# Tuning a minibinder against a bacteriocin-protection protein

The target was a bacterial bacteriocin-protection protein of the YdeI/OmpD-associated family: MARALDTLPVLDPVTRPAWRAWLAAHHTQPTGIWLTLYKKAHGPGYLNYAEAVEEALCFGWIDSLPRKGDAVCYQLYFSPRKPGSVWSALNKRRVAALQAANLLYPAGQAKIDAARQDGSWAALDAVDALELPPDLAAAFAENEAARQHFAAFPPGVRKQILQQLAAAKRPETRRQRIMRIVEKAARNERLV

The starting design was a 63-residue minibinder: EDEYDFDDYGYSLSDYFASIIYYEYSDDVKEDFLEWYVDNAYKEPLYIDNLHELFERFKEETA

The predicted pose of the binder on its target:
């Protein structure tokens, strides 16, 4: 079934200054848009992915879903960052650099301030540090083989597993993921 | 219900992509993944739960 966002407007490929100008004029709208980006082989002189994300952050917007375009382009959904949206170390570094360069709009700064206030700014710090949340640690305490296998997984695999657990907003979903993590780890299986 | 759509729950692809990949892949690799996805896997809706699997498939198919 088609999602409501599938019918939102499409913006044709633009330069970086034109993308910034669009955001400056429209960033207060409540819904997002599909930004058309040239694929790497076809896009010299046009906005690329990293540039699109950096400009969006200046205005409190985020990238999300990719969508099929044509042979030379694809589309990427950009929308206002929602309350509670978690911040990666990469995007924290991006906004710090943008802030130092005086490129952050008030709306971009407001999203950072809100994230600090509601805890979403720091929410991934433990995952980035590969720290076990207490409920997972307790479950591993009851299954030594699972604990030992998990600790031996490559750090990237452990981070991925911890991130998927952190993404579970519902307590029942989180509990089920912990059970599956421990079950798979007991069998020395990485992916859940 | 237990699966999350990125836009429904306020997760950004760039935040989630960077956070789940231990080695902190370059923007080139992320762009390559996005292009691979839209060309090869676009009929599979992208969720938080399948991003890692899709990225691993991308690496295997483009190795």
């Amino acid at each position: 079934m088609a999602r409501a966002l599938d019918t939102l407007p499409v913006l044709d490929p633009v330069t970086r200054p034109a993308w910034r100008a669009w955001l400056a004029a429209h960033h207060t709208q409540p819904t997002g848009i599909w930004l058309t980006l040239y694929k790497k082989a076809h896009g010299p002189g046009y906005l690329n992915y990293a540039e699109a994300v950096e400009e969006a952050l200046c205005f409190g917007w985020i990238d999300s879903l990719p969508r099929k375009g044509d042979a030379v382009c694809y589309q990427l959904y950009f929308s206002p960052r929602k309350p509670g949206s978690v911040w990666s170390a990469l995007n924290k570094r991006r906004v710090a650099a943008l802030q130092a360069a005086n490129l952050l709009y008030p709306a971009g700064q407001a999203k950072i301030d809100a994230a600090r206030q509601d805890g979403s700014w720091a929410a991934l710090d433990a995952v980035d540090a590969l720290e076990l949340p207490p409920d997972l640690a307790a479950a591993f305490a009851e299954n030594e083989a699972a604990r030992q296998h998990f600790a031996a997984f490559p750090p990237g695999v452990r981070k991925q597993i911890l991130q998927q657990l952190a993404a579970a907003k519902r307590p029942e979903t989180r509990r089920q993921r912990i059970m599956r993590i421990v079950e798979k780890a007991a069998r020395n299986e990485r992916l859940v | 219900e237990d699966e999350y759509d990125f836009d429904d729950y306020g997760y950004s692809l760039s935040d989630y992509f960077a956070s789940i990949i231990y080695y902190e892949y370059s923007d080139d690799v992320k762009e390559d993944f996005l292009e691979w996805y839209v060309d090869n896997a676009y009929k599979e809706p992208l969720y938080i739960d399948n991003l890692h699997e899709l990225f691993e498939r991308f690496k295997e198919e483009t190795a």

The site spanned a target strand running from I62 to R67, a nonpolar patch around Y49, P66 and Y74, the segment from R81 to R94, and a helix bearing Q160, Q163 and Q164. Lysines and arginines lined much of it. The binder's first helix placed S14 and D15 against target D63, R81, S88 and N91, its second helix covered the nonpolar patch, and its third reached target Q160.

All effects described here were derived by scoring the interfaces of computationally predicted structures, and none was measured. Each mutant was made from, and compared with, the best design so far, called the parent sequence. Because mutations came in groups, explanations involving any single one are inferences.

## 1. G10Q + D27E + Y37L

With G10Q + D27E + Y37L, the modelled interface deteriorated, and the starting design remained the parent sequence. In the binder's second helix, Y37 had rested on target P66, which the smaller leucine only grazed. E27 preserved the salt bridge to target R94 but lost contact with A50, while the backbone hydrogen bond of loop residue 10 moved from target S85 to S64. Thinner packing may explain the decline.

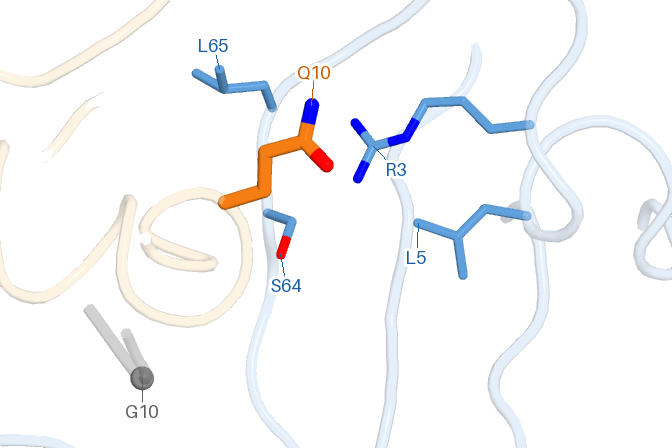
G10Q near target R3, L5, S64 and L65, with the old binder laid onto the new pose, the old side chain gray, the new one orange and target residues blue. Only one of the repeated predictions is pictured each time, with dashes for its possible hydrogen bonds; the text follows the consensus of the predictions, so the two can differ.

## 2. L13I + Y16S + K30I

The mutant L13I + Y16S + K30I was expected to be a stronger binder and became the parent sequence. In the first helix, residue 13 exchanged contacts with target D63 and S64 for packing against Y49, while serine gave up the packing of Y16 against target Q163 and A167. In the second helix, I30 still touched target Y49 but no longer put a positive charge beside R94, plausibly relieving repulsion.

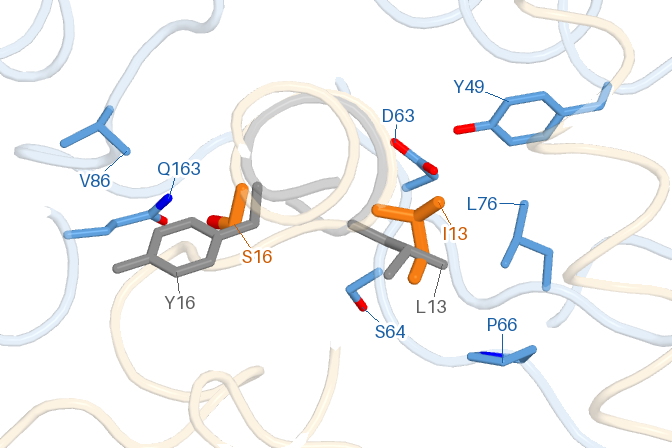
L13I and Y16S with target Y49, D63, S64, V86 and Q163.

## 3. D7E + D15I + D27L

D7E + D15I + D27L gave a predicted weaker binder and was discarded. Binder D15 had formed a salt bridge with target R81 and hydrogen bonds with S88 and N91. Isoleucine, which has no polar side-chain atoms, kept only the contact with target V86, and the binder shifted. E7 paired with target K82, and L27 traded its salt bridge for packing against target L90 and R94, apparently without compensating.

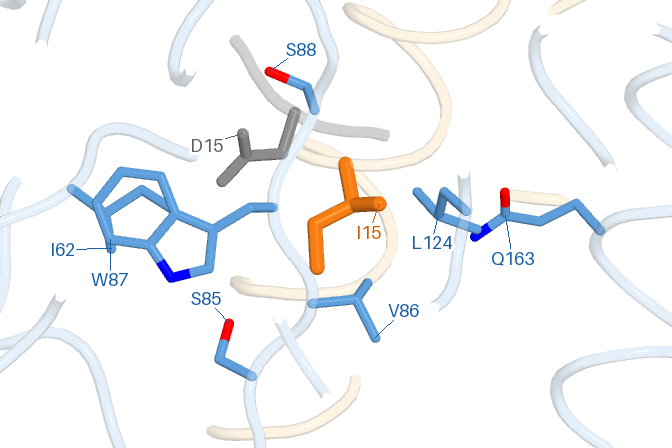
D15I among target I62, V86, W87 and S88.

## 4. I13L + Y22L + L34R

The modelled interface deteriorated with I13L + Y22L + L34R, so the parent sequence was kept. Binder L34 had nestled among target Y49, P66, Y74 and L76. Arginine hydrogen-bonded to Y74 but lost P66 and L76, suggesting that a charged group suited this patch poorly. Binder L13 moved from target Y49 to S64 and P66, and L22 lost the tyrosine's hydrogen bond to target R93.

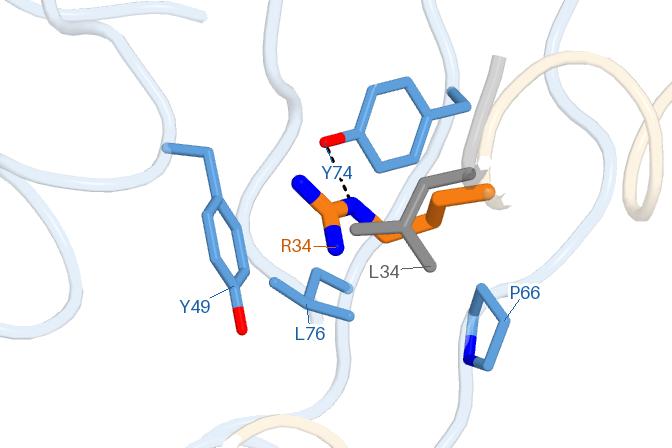
L34R with target Y49, P66, Y74 and L76.

## 5. D7Y + V38R + D49S

Combining D7Y + V38R + D49S made the modelled interface deteriorate sharply, and the mutant was dropped. Binder V38, in the second helix, had fitted against target P66, R67, K68 and Y74. Arginine reached the backbone of target D70, but left P66 and R67 and approached K39, where repulsion was likely. In the loops, Y7 added contact with target Y77, and residue 49 switched its backbone hydrogen bond from target Q160 to Q164.

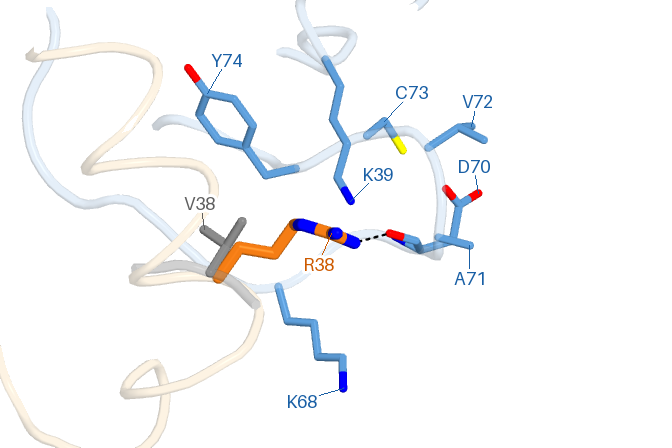
V38R near target K39, K68, D70 and Y74.

## 6. Y4I + D27S + H52Y

With Y4I + D27S + H52Y, the modelled interface improved, and all three mutations were carried forward. The local contacts did not readily explain this. Residue 4 lost its marginal contacts, S27 replaced the salt bridge to target R94 with packing against L90, and Y52 met target G156, V157 and Q160 much as histidine had. Changes elsewhere may have helped: binder E56 paired with target R190, and binder Y22 reached target A89.

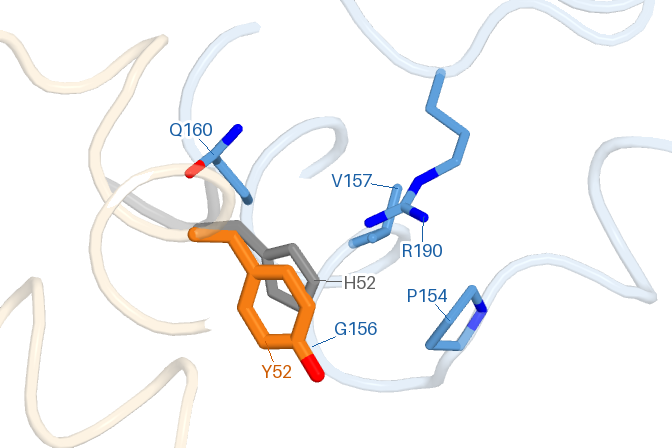
H52Y with target P154, G156, V157, Q160 and R190.

## 7. A18R + Y23I + N50E

A18R + Y23I + N50E was expected to be a much weaker binder and was set aside. Replacing a small first-helix alanine, R18 touched target L90 and hydrogen-bonded to N91, but brought its charge near R94. The binder moved, and its S14 lost backbone hydrogen bonds to target S88 and N91, perhaps through crowding or repulsion. I23 settled against target K159, whereas E50 made no lasting contact.

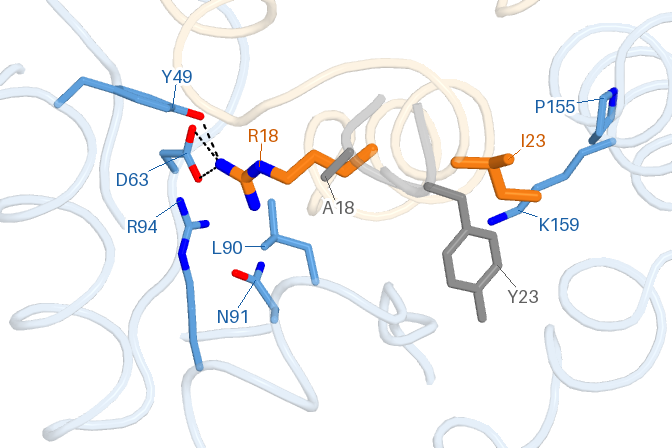
A18R and Y23I with target L90, N91, R94 and K159.

## 8. I13L + S16Y + D49N

I13L + S16Y + D49N yielded a predicted weaker binder, leaving the parent sequence unchanged. L13 regained its backbone pairing with target D63 but left Y49, and Y16 leaned on target Q163 in place of a backbone hydrogen bond. N49 kept the bond to target Q160. Since binder I30 was still present, this reversal suggested that the earlier mutations at 13, 16 or both had contributed something of their own.

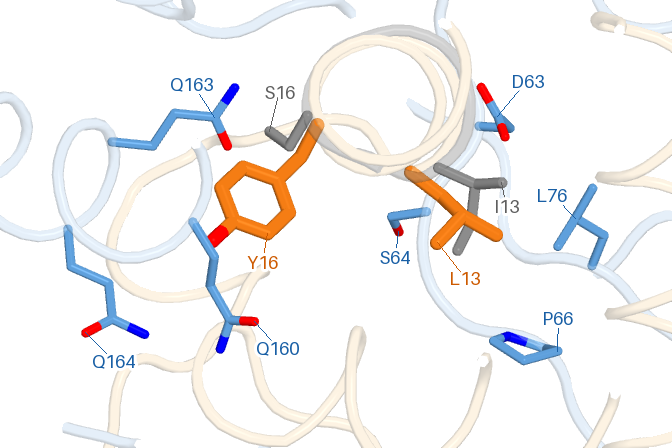
I13L and S16Y with target D63, S64 and Q163.

## 9. S14H + D15W + Y52L

The modelled interface deteriorated greatly under S14H + D15W + Y52L, which was not retained. Binder S14 and D15 had supported a polar network with target D63, R81, S88 and N91. H14 had no stable partner, W15 only brushed target D63, and the binder changed position, probably because the rings could not fit where short side chains had. L52 touched target Q160 but lost G156 and V157.

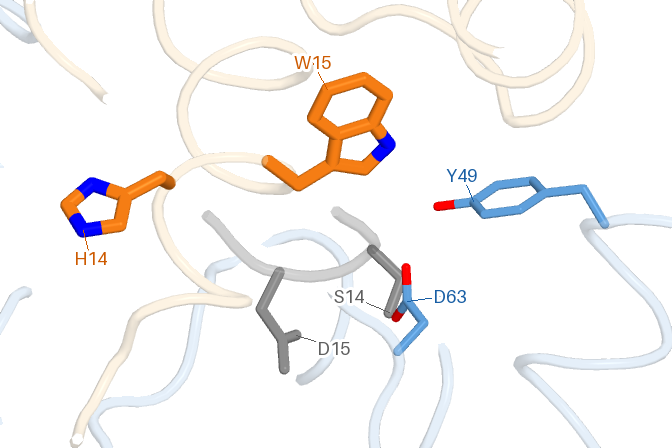
D15W and S14H near target Y49 and D63, with the old binder laid onto the new pose.

## 10. D7S + S19Y + Y42G

A much weaker binder was predicted for D7S + S19Y + Y42G, so the parent sequence stood. Y19 gained packing against target L124, V127, D128 and Q163, but lost the hydrogen bonds that S19 had made to target K159 and Q163. S7 gave up the salt bridge to target K82, and G42 had no side chain to cover target K68. The added bulk apparently could not offset these scattered losses.

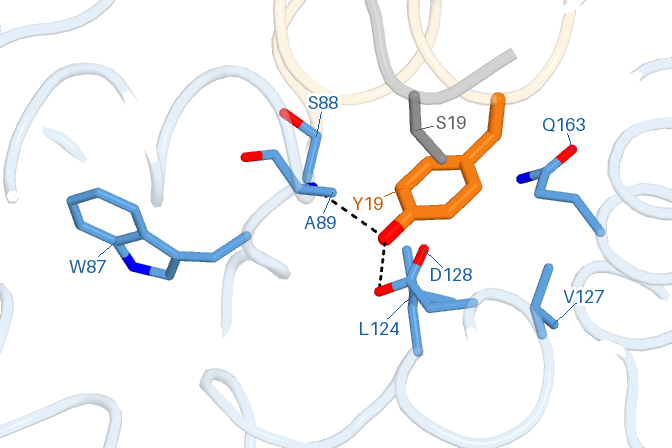
S19Y with target L124, V127, D128 and Q163.

## 11. Y11W + D39W + Y52T

After Y11W + D39W + Y52T, the modelled interface deteriorated, and the mutations were dropped. W11 remained marginal, while T52 added a hydrogen bond to target Q160. W39 lay against target K39, C73 and Y74 but sacrificed the aspartate's salt bridge to K39, and binder D7 also lost its bridge to target K82. Charge pairing may have mattered more here than extra aromatic surface.

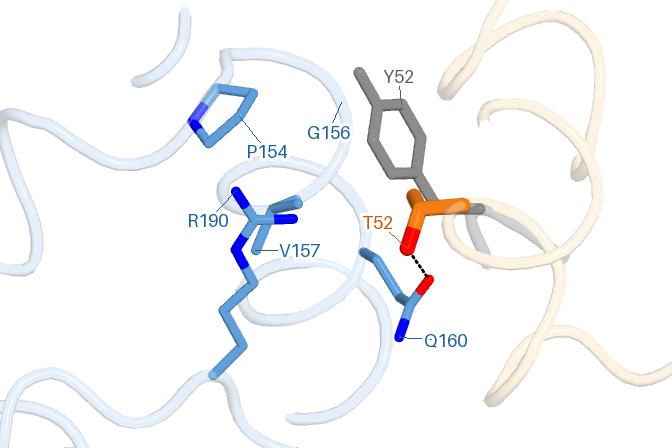
Y52T with target P154, G156, V157 and Q160.

## 12. Y22E + Y23G + I48P

The mutant Y22E + Y23G + I48P was expected to be a stronger binder and became the parent sequence. In the loop after the first helix, E22 exchanged packing against target A89 and L90 for a salt bridge to R93 and a backbone hydrogen bond to K159, a plausible match for this basic surface. G23 shed only a faint contact, and P48 replaced packing against target Q164 with a backbone hydrogen bond. Glycine and proline may also have reshaped their loops.

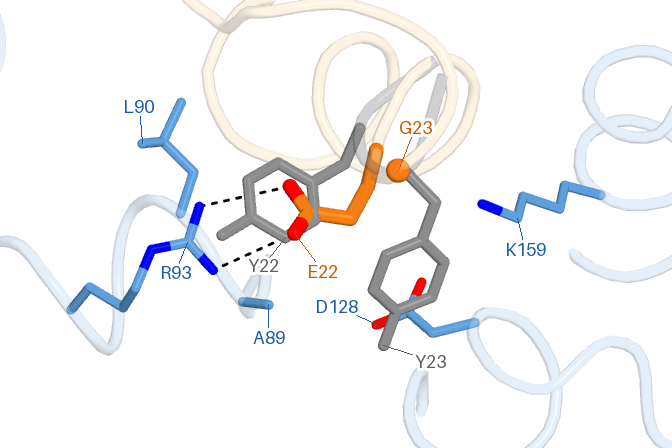
Y22E and Y23G with target A89, L90, R93 and K159.

## 13. D2E + E3Y + S16A

D2E + E3Y + S16A left the modelled interface about as good as before and was not adopted. Binder residues 2 and 3 lost their contacts, including a hydrogen bond to target T173 and a salt bridge to R177, suggesting that this terminal attachment contributed little. A16 retained the bond to target Q163, which used the binder's backbone and needed no serine hydroxyl.

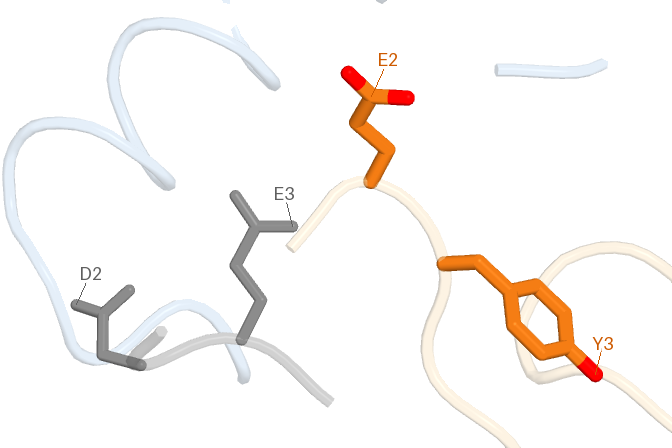
D2E and E3Y, with the old binder laid onto the new pose and no target residue close enough to draw.

## 14. D8Y + I13Y + N50S

With D8Y + I13Y + N50S, the modelled interface deteriorated markedly, and the parent sequence was kept. Y13 still touched target Y49 but lost S64 and the backbone pairing with D63 that I13 had by then acquired. Neighbouring binder S14 and D15 also lost contacts, as though the ring had disturbed the helix. Y8 traded a salt bridge to target K82 for packing against L65, and S50 had no stable partner.

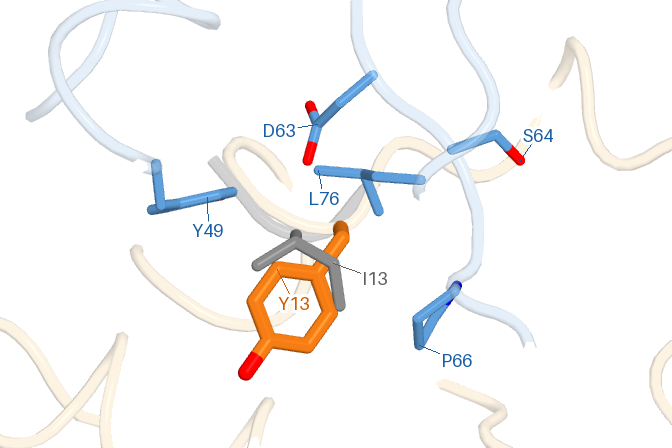
I13Y with target Y49, D63, S64 and P66.

## 15. I20Q + E22Y + P48L

I20Q + E22Y + P48L produced a much weaker predicted binder and was discarded. In the first helix, I20 had lain across target G156, Q160 and Q163. Glutamine hydrogen-bonded to Q163 but packed only against Q160. Y22 touched target P155 instead of pairing with R93, and L48 lost the backbone bond to target Q164. Any of these losses could have contributed.

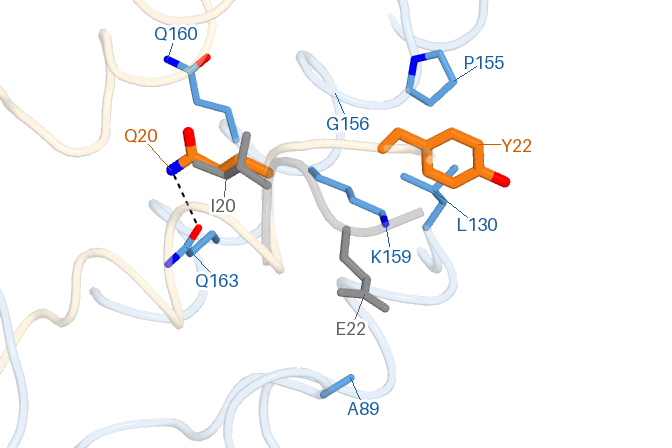
I20Q and E22Y with target P155, G156, K159, Q160 and Q163.

## 16. F6W + I20H + E31D

The mutant F6W + I20H + E31D was expected to be a far weaker binder and was not kept. W6 gained contact with target L65, and D31 still met target K40 and Y49. H20, like glutamine before it, packed only against target Q160. Both results suggested that this face of the target helix preferred a branched, nonpolar partner, although neither mutant isolated position 20.

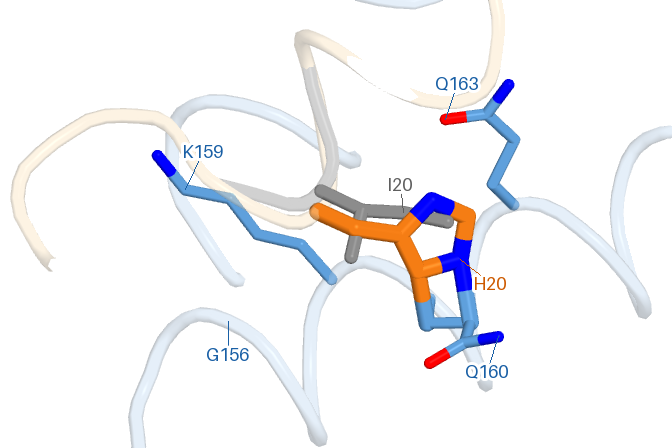
I20H with target G156, K159, Q160 and Q163.

## The resulting design

The best design was mutant 12, which accumulated Y4I + L13I + Y16S + Y22E + Y23G + D27S + K30I + I48P + H52Y. Its interface was confidently predicted, and it was expected to be a much stronger binder than the starting design.

Its sequence was: EDEIDFDDYGYSISDSFASIIEGEYSSDVIEDFLEWYVDNAYKEPLYPDNLYELFERFKEETA

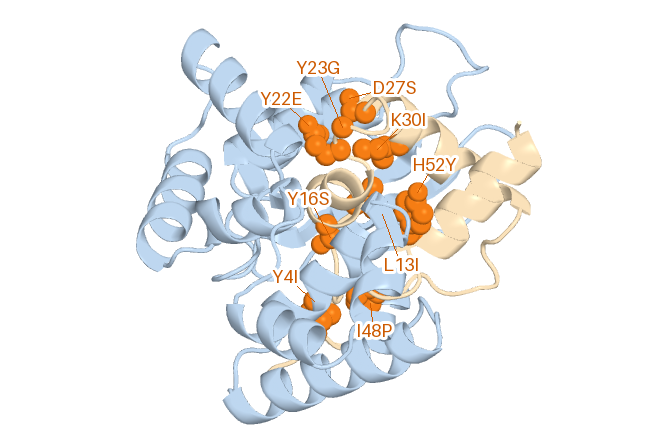
The final complex, with the target pale blue, the binder pale orange and side chains that differ from the start as orange spheres.

## What the target wants from a binder

The predictions favored a first helix anchored by short polar side chains, with S14 and D15 bonding to target D63, R81, S88 and N91. Around them, they favored isoleucine at binder positions 13 and 20, a small residue at 16 and serine at 19.

On the second helix, the favored design covered the target's Y49, P66 and Y74 patch with aliphatic I30, L34 and V38 and aromatic Y37, while Y52 on the third helix lay against target G156 and V157. Acidic residues at binder positions 8, 22, 32, 39 and 56 paired with target K82, R93, K40, K39 and R190, respectively.

The predictions disfavored mutants with large rings at binder positions 13 to 15, a nonpolar residue at 15, a polar residue at 20, or arginine at 18, 34 or 38. Overall, they favored compact side chains that preserved the central hydrogen bonds, with positive charge kept away from the target's lysines and arginines.